# Side-chain requirements for a minibinder against phloem protein 2

Phloem protein 2 from fabids presents a chemically mixed site, in which tryptophans and other aromatic residues, many on loops, lie among acidic side chains. A binder must cover these rings while accommodating the charges beside them. This problem was explored in a 92-residue minibinder, with each variant compared against the best design so far, termed the template. All structures and binding effects described here were computed, not measured.

Target sequence: MGKNCFMFYARDLSITWSENNNYWTWRQLKDASEESIEIAELVDVCWLEVHGKFDTKKLSPASLYEVTFVVMLKCPARGWKIPVNVALNLPDGSKQERKVGMLQQPKEQWMEIPVGEFRTSPEMLGEIQVSMYEFDGGKWKGGLIIKGVKIQPKTTC

Starting binder sequence: MPEIEINVPRLKTTHGASPREMLRRVLGHAVATFEKEGYSASLEVDDNSGVLSLDSGARVRIPLNPDSADTITAEELFDEIMKAAREALARQ

Computed backbone of the complex, before any changes:
Amino acid sequence: MGKNCFMFYARDLSITWSENNNYWTWRQLKDASEESIEIAELVDVCWLEVHGKFDTKKLSPASLYEVTFVVMLKCPARGWKIPVNVALNLPDGSKQERKVGMLQQPKEQWMEIPVGEFRTSPEMLGEIQVSMYEFDGGKWKGGLIIKGVKIQPKTTC
Amino acid sequence: MPEIEINVPRLKTTHGASPREMLRRVLGHAVATFEKEGYSASLEVDDNSGVLSLDSGARVRIPLNPDSADTITAEELFDEIMKAAREALARQ
């Protein structure tokens, strides 16, 4: 039985100052189907803050889901020696959060950054919020590209 | 000493941050912005307010206003701080 998967692209996210071209540039990405999506390229910020909100009602019941950011670091990329925070806020009020080292992944390739996971249930019916943020350190960051957030079933072993 | 005090609503916080820590982060962004423009800048924050200082002598004070019913976001507060700081610079 197939389970529902969702991809929420960068335009569906709330990205702080994303319409200011000193900080972010929006670019078109075309795939083989000729569909065009917009991706967000970080030009230069100290204040990285990205949020997405999604309703779990469309997900398959009684299923384990993983939430991941789909991003890329360009070559060159600047300011990623400090870790980035990712967090998943769930409808039952719980929160999963961790710090991620961005430089552990190959540049110029799409990478999936796990944010958290949850099992669909009546108690998990409602809105989740997924976040990526770093604004403690006063360091300018650049060269991050955000494609979006993927919510997909996790295969259990 | 020109000091502009900006009267803003209660600063919204996110990700478990205290209002003091959130203000420090917003002021840190302002300092980094002015340093990129060639100024020397500093910040001070306590439980009641924060101050942005430029080496020109310009200063901006931001009371936290925790009892205000209205709120301001960090993005909006940053804009208000930068506007006030540039006004203080222009008075010199």

## 1. p.Glu75Met

The change p.Glu75Met, in the binder's second helix, left predicted binding essentially unchanged. Glutamate had lain against target Thr16 and Trp17 and hydrogen-bonded to the latter, whereas methionine kept only a nonpolar contact with Trp17. Binder His15 also lost touch with target His51. The hydrogen bond therefore seemed replaceable, and the template was retained.

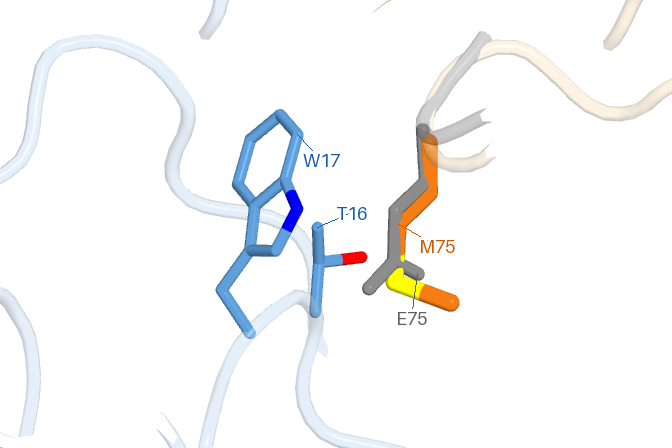
The p.Glu75Met change beside target Thr16 and Trp17, with the old side chain in gray, the new one in orange and target residues in blue. Here and below, any dashes link polar atoms that lie close in one sampled model; the description keeps to bonds found in a majority of the models.

## 2. p.Arg24Leu

Predicted binding was reduced by p.Arg24Leu, in the first helix. The arginine had only grazed target Asp136, yet with leucine the binder could not be placed reliably. A positive charge may be useful near this carboxylate even without close contact. Arg24 was kept.

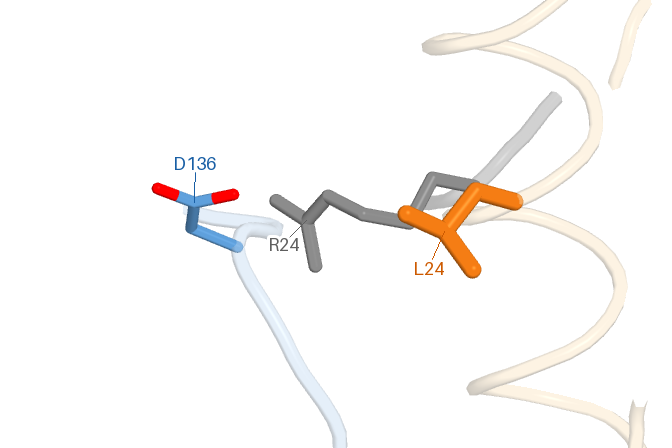
The p.Arg24Leu change near target Asp136.

## 3. p.His29Phe

With p.His29Phe, also in the first helix, predicted binding improved. Histidine had contacted target Trp17 and Cys46, and phenylalanine additionally reached Tyr23, Val45, Trp47 and Trp140. The larger, nonpolar ring probably suited this aromatic pocket better, outweighing the loss of a hydrogen bond from binder Glu75 to target Trp17. This variant became the template.

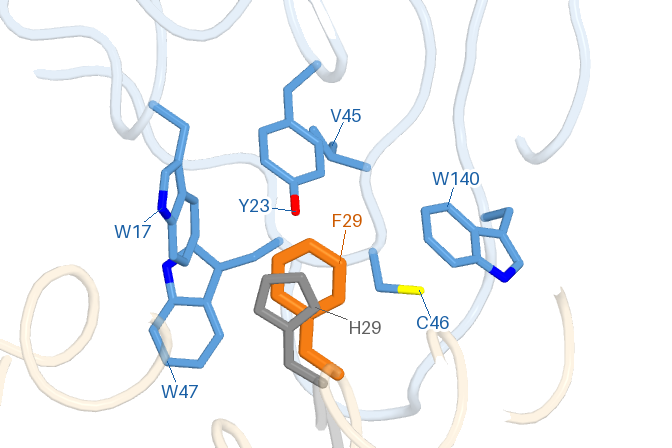
The p.His29Phe change among target Trp17, Tyr23, Val45, Cys46, Trp47 and Trp140.

## 4. p.Thr14Ile

The loop change p.Thr14Ile made no appreciable difference to predicted binding. Threonine had sat at the fringe of target Glu49 and Phe135, and isoleucine settled against both. Any benefit from covering the ring may have been offset by placing hydrocarbon beside a carboxylate. The template kept Thr14.

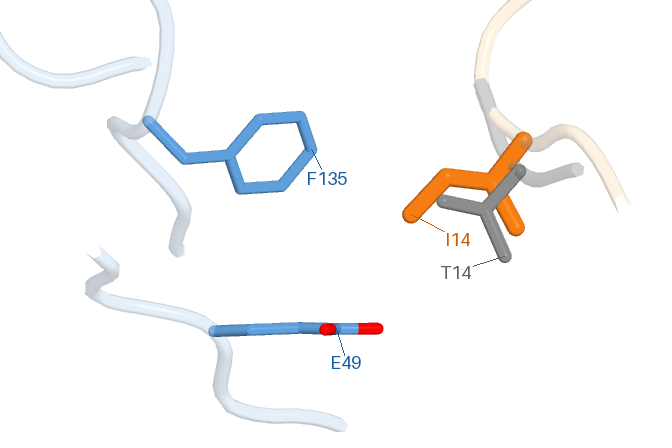
The p.Thr14Ile change beside target Glu49 and Phe135.

## 5. p.Glu75Trp

Introducing p.Glu75Trp reduced predicted binding. The indole still met target Thr16 and Trp17, but lacked the hydrogen bond that glutamate made to the Trp17 backbone in this template. Binder Phe29 also lost contact with target Val45. Since methionine had been tolerated without a hydrogen bond, the rigid bulk of tryptophan was the likelier cause. The change was discarded.

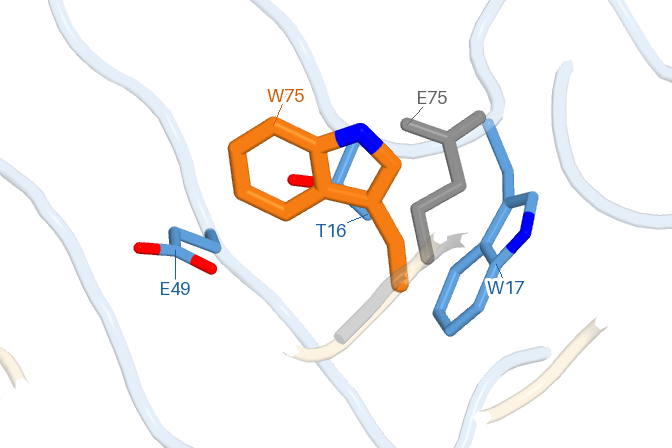
The p.Glu75Trp change with target Thr16, Trp17 and Glu49.

## 6. p.Ala32Val

The variant p.Ala32Val, about a helical turn from binder Phe29, showed reduced predicted binding. Alanine had rested on target Trp140. Valine reached Cys46 as well, but Phe29 again parted from target Val45. The branched side chain may have displaced the helix, gaining a contact at the expense of the neighboring pocket. Ala32 remained.

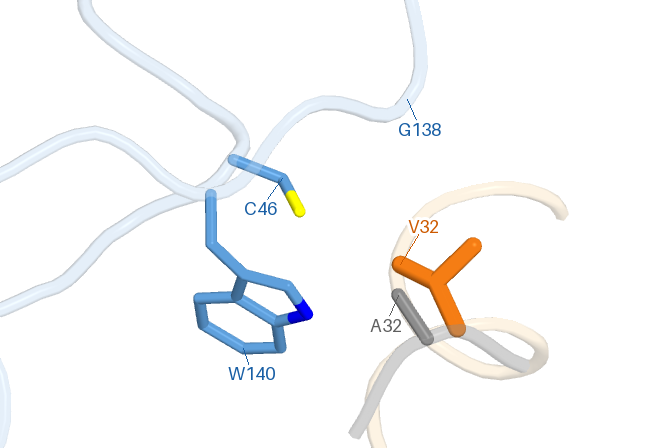
The p.Ala32Val change with target Cys46, Gly138 and Trp140.

## 7. p.Phe29Val

After p.Phe29Val, predicted binding was greatly reduced. Phenylalanine had spanned the pocket from target Trp17 to Trp140, whereas valine yielded no dependable model of the complex. Valine is nonpolar but presumably too short to bridge these rings, and the template stood.

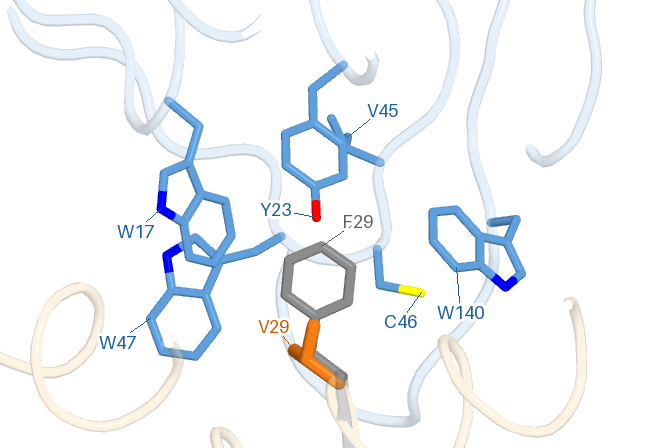
The p.Phe29Val change among target Trp17, Tyr23, Val45, Cys46, Trp47 and Trp140.

## 8. p.Lys36Trp

Farther along the first helix, p.Lys36Trp reduced predicted binding. Lysine had formed a salt bridge with target Asp44 and lain along Trp140, although close to the like charge of target Arg78. Tryptophan removed that potential repulsion, but gave up the salt bridge and only brushed Trp140. Lysine's combination of a flexible hydrocarbon chain and a charged tip apparently fitted better, and it was retained.

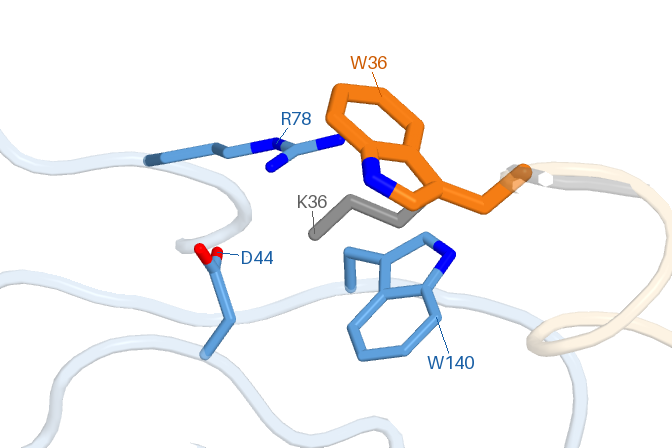
The p.Lys36Trp change with target Asp44, Arg78 and Trp140.

## 9. p.Val26Leu

An improvement in predicted binding followed p.Val26Leu, in the first helix. Both side chains contacted target Trp47, so no new partner explained the gain. Leucine may have covered the indole more fully, and it generally favors helices more than valine does. Leu26 joined Phe29 in the template.

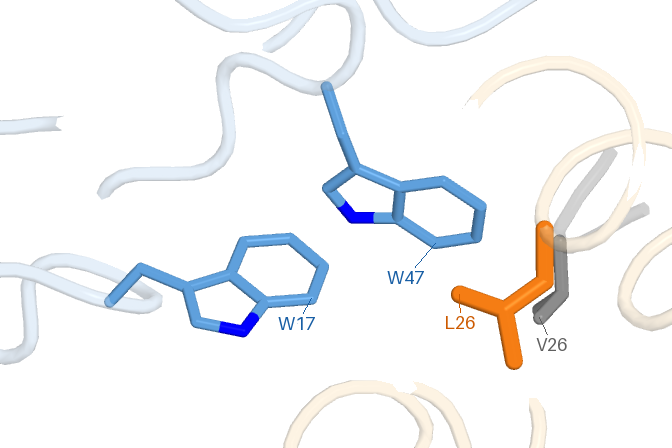
The p.Val26Leu change beside target Trp17 and Trp47.

## 10. p.Arg24Asn

The change p.Arg24Asn reduced predicted binding. In this template, arginine hydrogen-bonded to the backbone of target Asp136, while asparagine made no persistent contact with the target. Together with the leucine result, this suggested a need for arginine's reach or charge, which polarity alone could not supply. The template was left as it was.

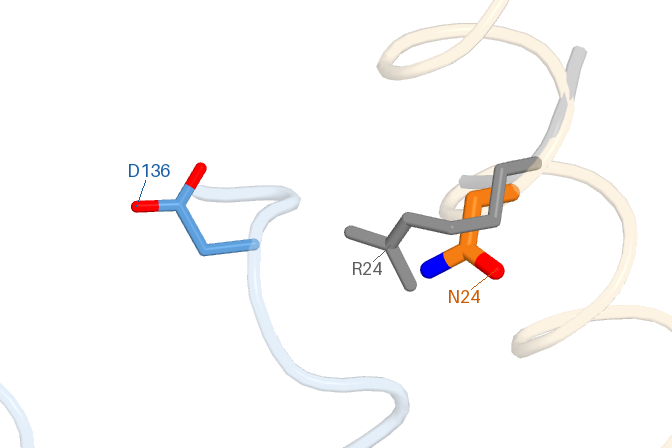
The p.Arg24Asn change near target Asp136.

## 11. p.Phe29Ile

Predicted binding was sharply reduced by p.Phe29Ile. In place of the ring's extensive contacts with the target pocket, isoleucine gave no trustworthy binding arrangement. As with valine, hydrophobicity seemed insufficient without a broad, flat side chain, so Phe29 stayed.

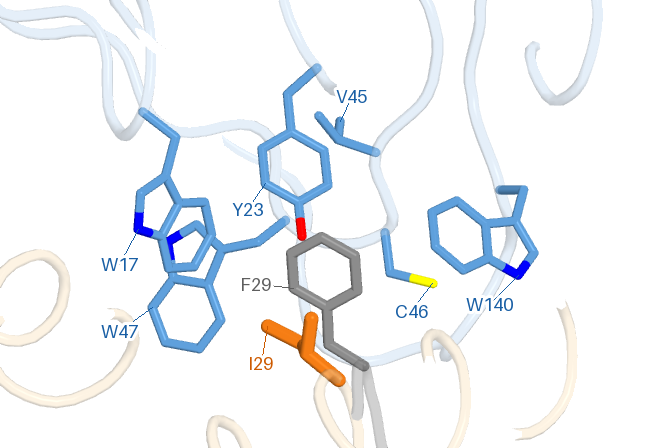
The p.Phe29Ile change among target Trp17, Tyr23, Val45, Cys46, Trp47 and Trp140.

## 12. p.Arg25Gly

Removing a first-helix side chain through p.Arg25Gly improved predicted binding. Arginine had contacted target Trp47 and Phe135 and formed a salt bridge with Asp136, whereas glycine lay only marginally against the two rings. Elsewhere, binder His15 gained a hydrogen bond to target Glu49, and binder Glu75 lost its bond to the Trp17 backbone. These contacts did not fully explain the result, though removing a bulky residue may have let the binder seat more comfortably. Gly25 was carried into the template.

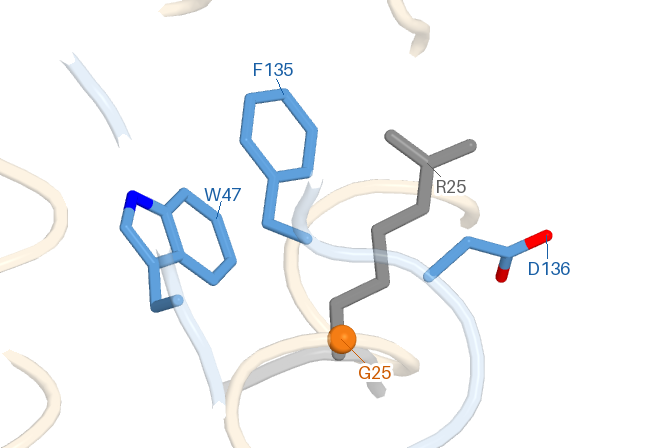
The p.Arg25Gly change with target Trp47, Phe135 and Asp136.

## 13. p.Phe29Tyr

For p.Phe29Tyr, the reduction in predicted binding was large. Tyrosine preserved the contacts with target Trp17, Val45, Cys46, Trp47 and Trp140, but lost Tyr23. That difference alone hardly accounted for the size of the effect. The pocket may have offered neither room nor a hydrogen-bonding partner for the added hydroxyl. The variant was not adopted.

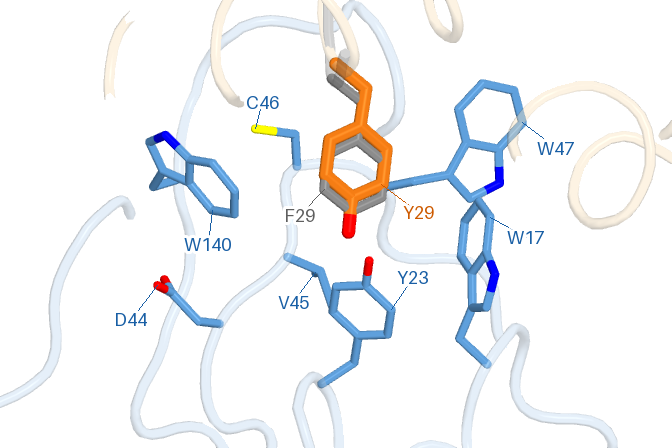
The p.Phe29Tyr change among target Trp17, Tyr23, Asp44, Val45, Cys46, Trp47 and Trp140.

## 14. p.Phe29Arg

The change p.Phe29Arg left predicted binding much reduced, with no credible placement of the binder. Arginine can stack against aromatic rings, but burying its charge in the space phenylalanine had occupied was probably too costly. The template was unaltered.

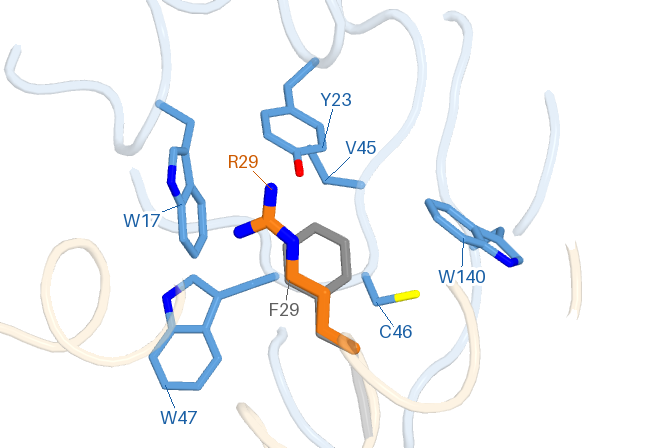
The p.Phe29Arg variant laid onto the template's pose, with target Trp17, Tyr23, Val45, Cys46, Trp47 and Trp140.

## 15. p.Phe29Glu

With p.Phe29Glu, predicted binding was severely reduced. Glutamate touched target Trp17 and Cys46 and hydrogen-bonded to the backbone of Cys46 and Trp47, while binder Glu75 regained a hydrogen bond to Trp17. Contacts with Tyr23, Val45 and Trp140 disappeared, however. The new bonds apparently could not repay the lost nonpolar contact and the cost of stripping water from a carboxylate. Phe29 was retained.

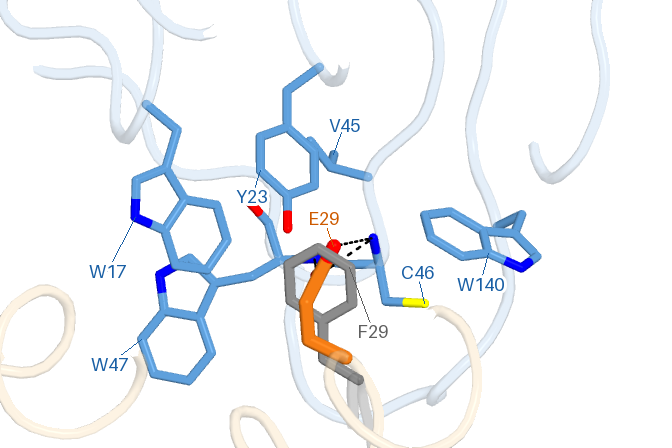
The p.Phe29Glu change among target Trp17, Tyr23, Val45, Cys46, Trp47 and Trp140.

## The resulting design

The best design was p.Arg25Gly + p.Val26Leu + p.His29Phe. Its predicted binding was greatly improved over the start, and its interface was modelled with confidence.

Final binder sequence: MPEIEINVPRLKTTHGASPREMLRGLLGFAVATFEKEGYSASLEVDDNSGVLSLDSGARVRIPLNPDSADTITAEELFDEIMKAAREALARQ

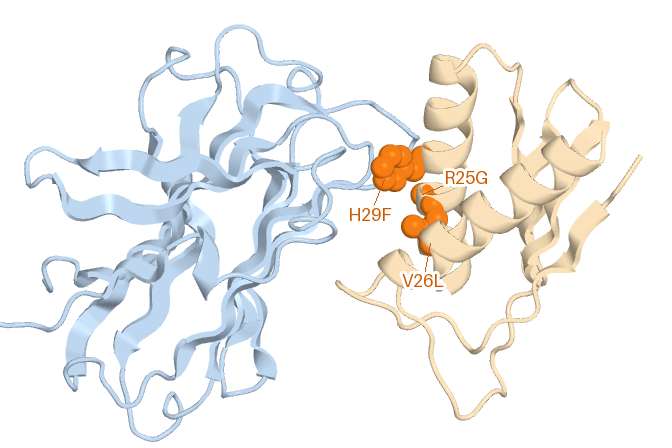
The final complex, with the target in pale blue, the binder in pale orange and side chains that differ from the start as orange spheres.

## What the target requires

Above all, the predictions favored phenylalanine at binder position 29, in the pocket lined by target Trp17, Tyr23, Val45, Cys46, Trp47 and Trp140. Around it, they favored leucine at position 26 against target Trp47, a small alanine at 32 against Trp140, and glycine over arginine at 25. Positive charge was preferred at positions 24 and 36, which in the final model formed salt bridges with target Asp136 and Asp44, respectively.

Binder Thr14 and His15 hydrogen-bonded to target Glu49, although position 14 also tolerated isoleucine. Position 75 accepted a flexible glutamate or methionine beside target Trp17. Binder His15, Met22, Ala74 and Phe78 covered target aromatic residues but were never varied, so their preferences remained unknown.

The predictions argued against β-branched, hydroxylated or charged side chains at position 29, added bulk at 32 or 75, and neutral replacements at 24 or 36. They favored a close fit in the aromatic pocket over additional contacts around it.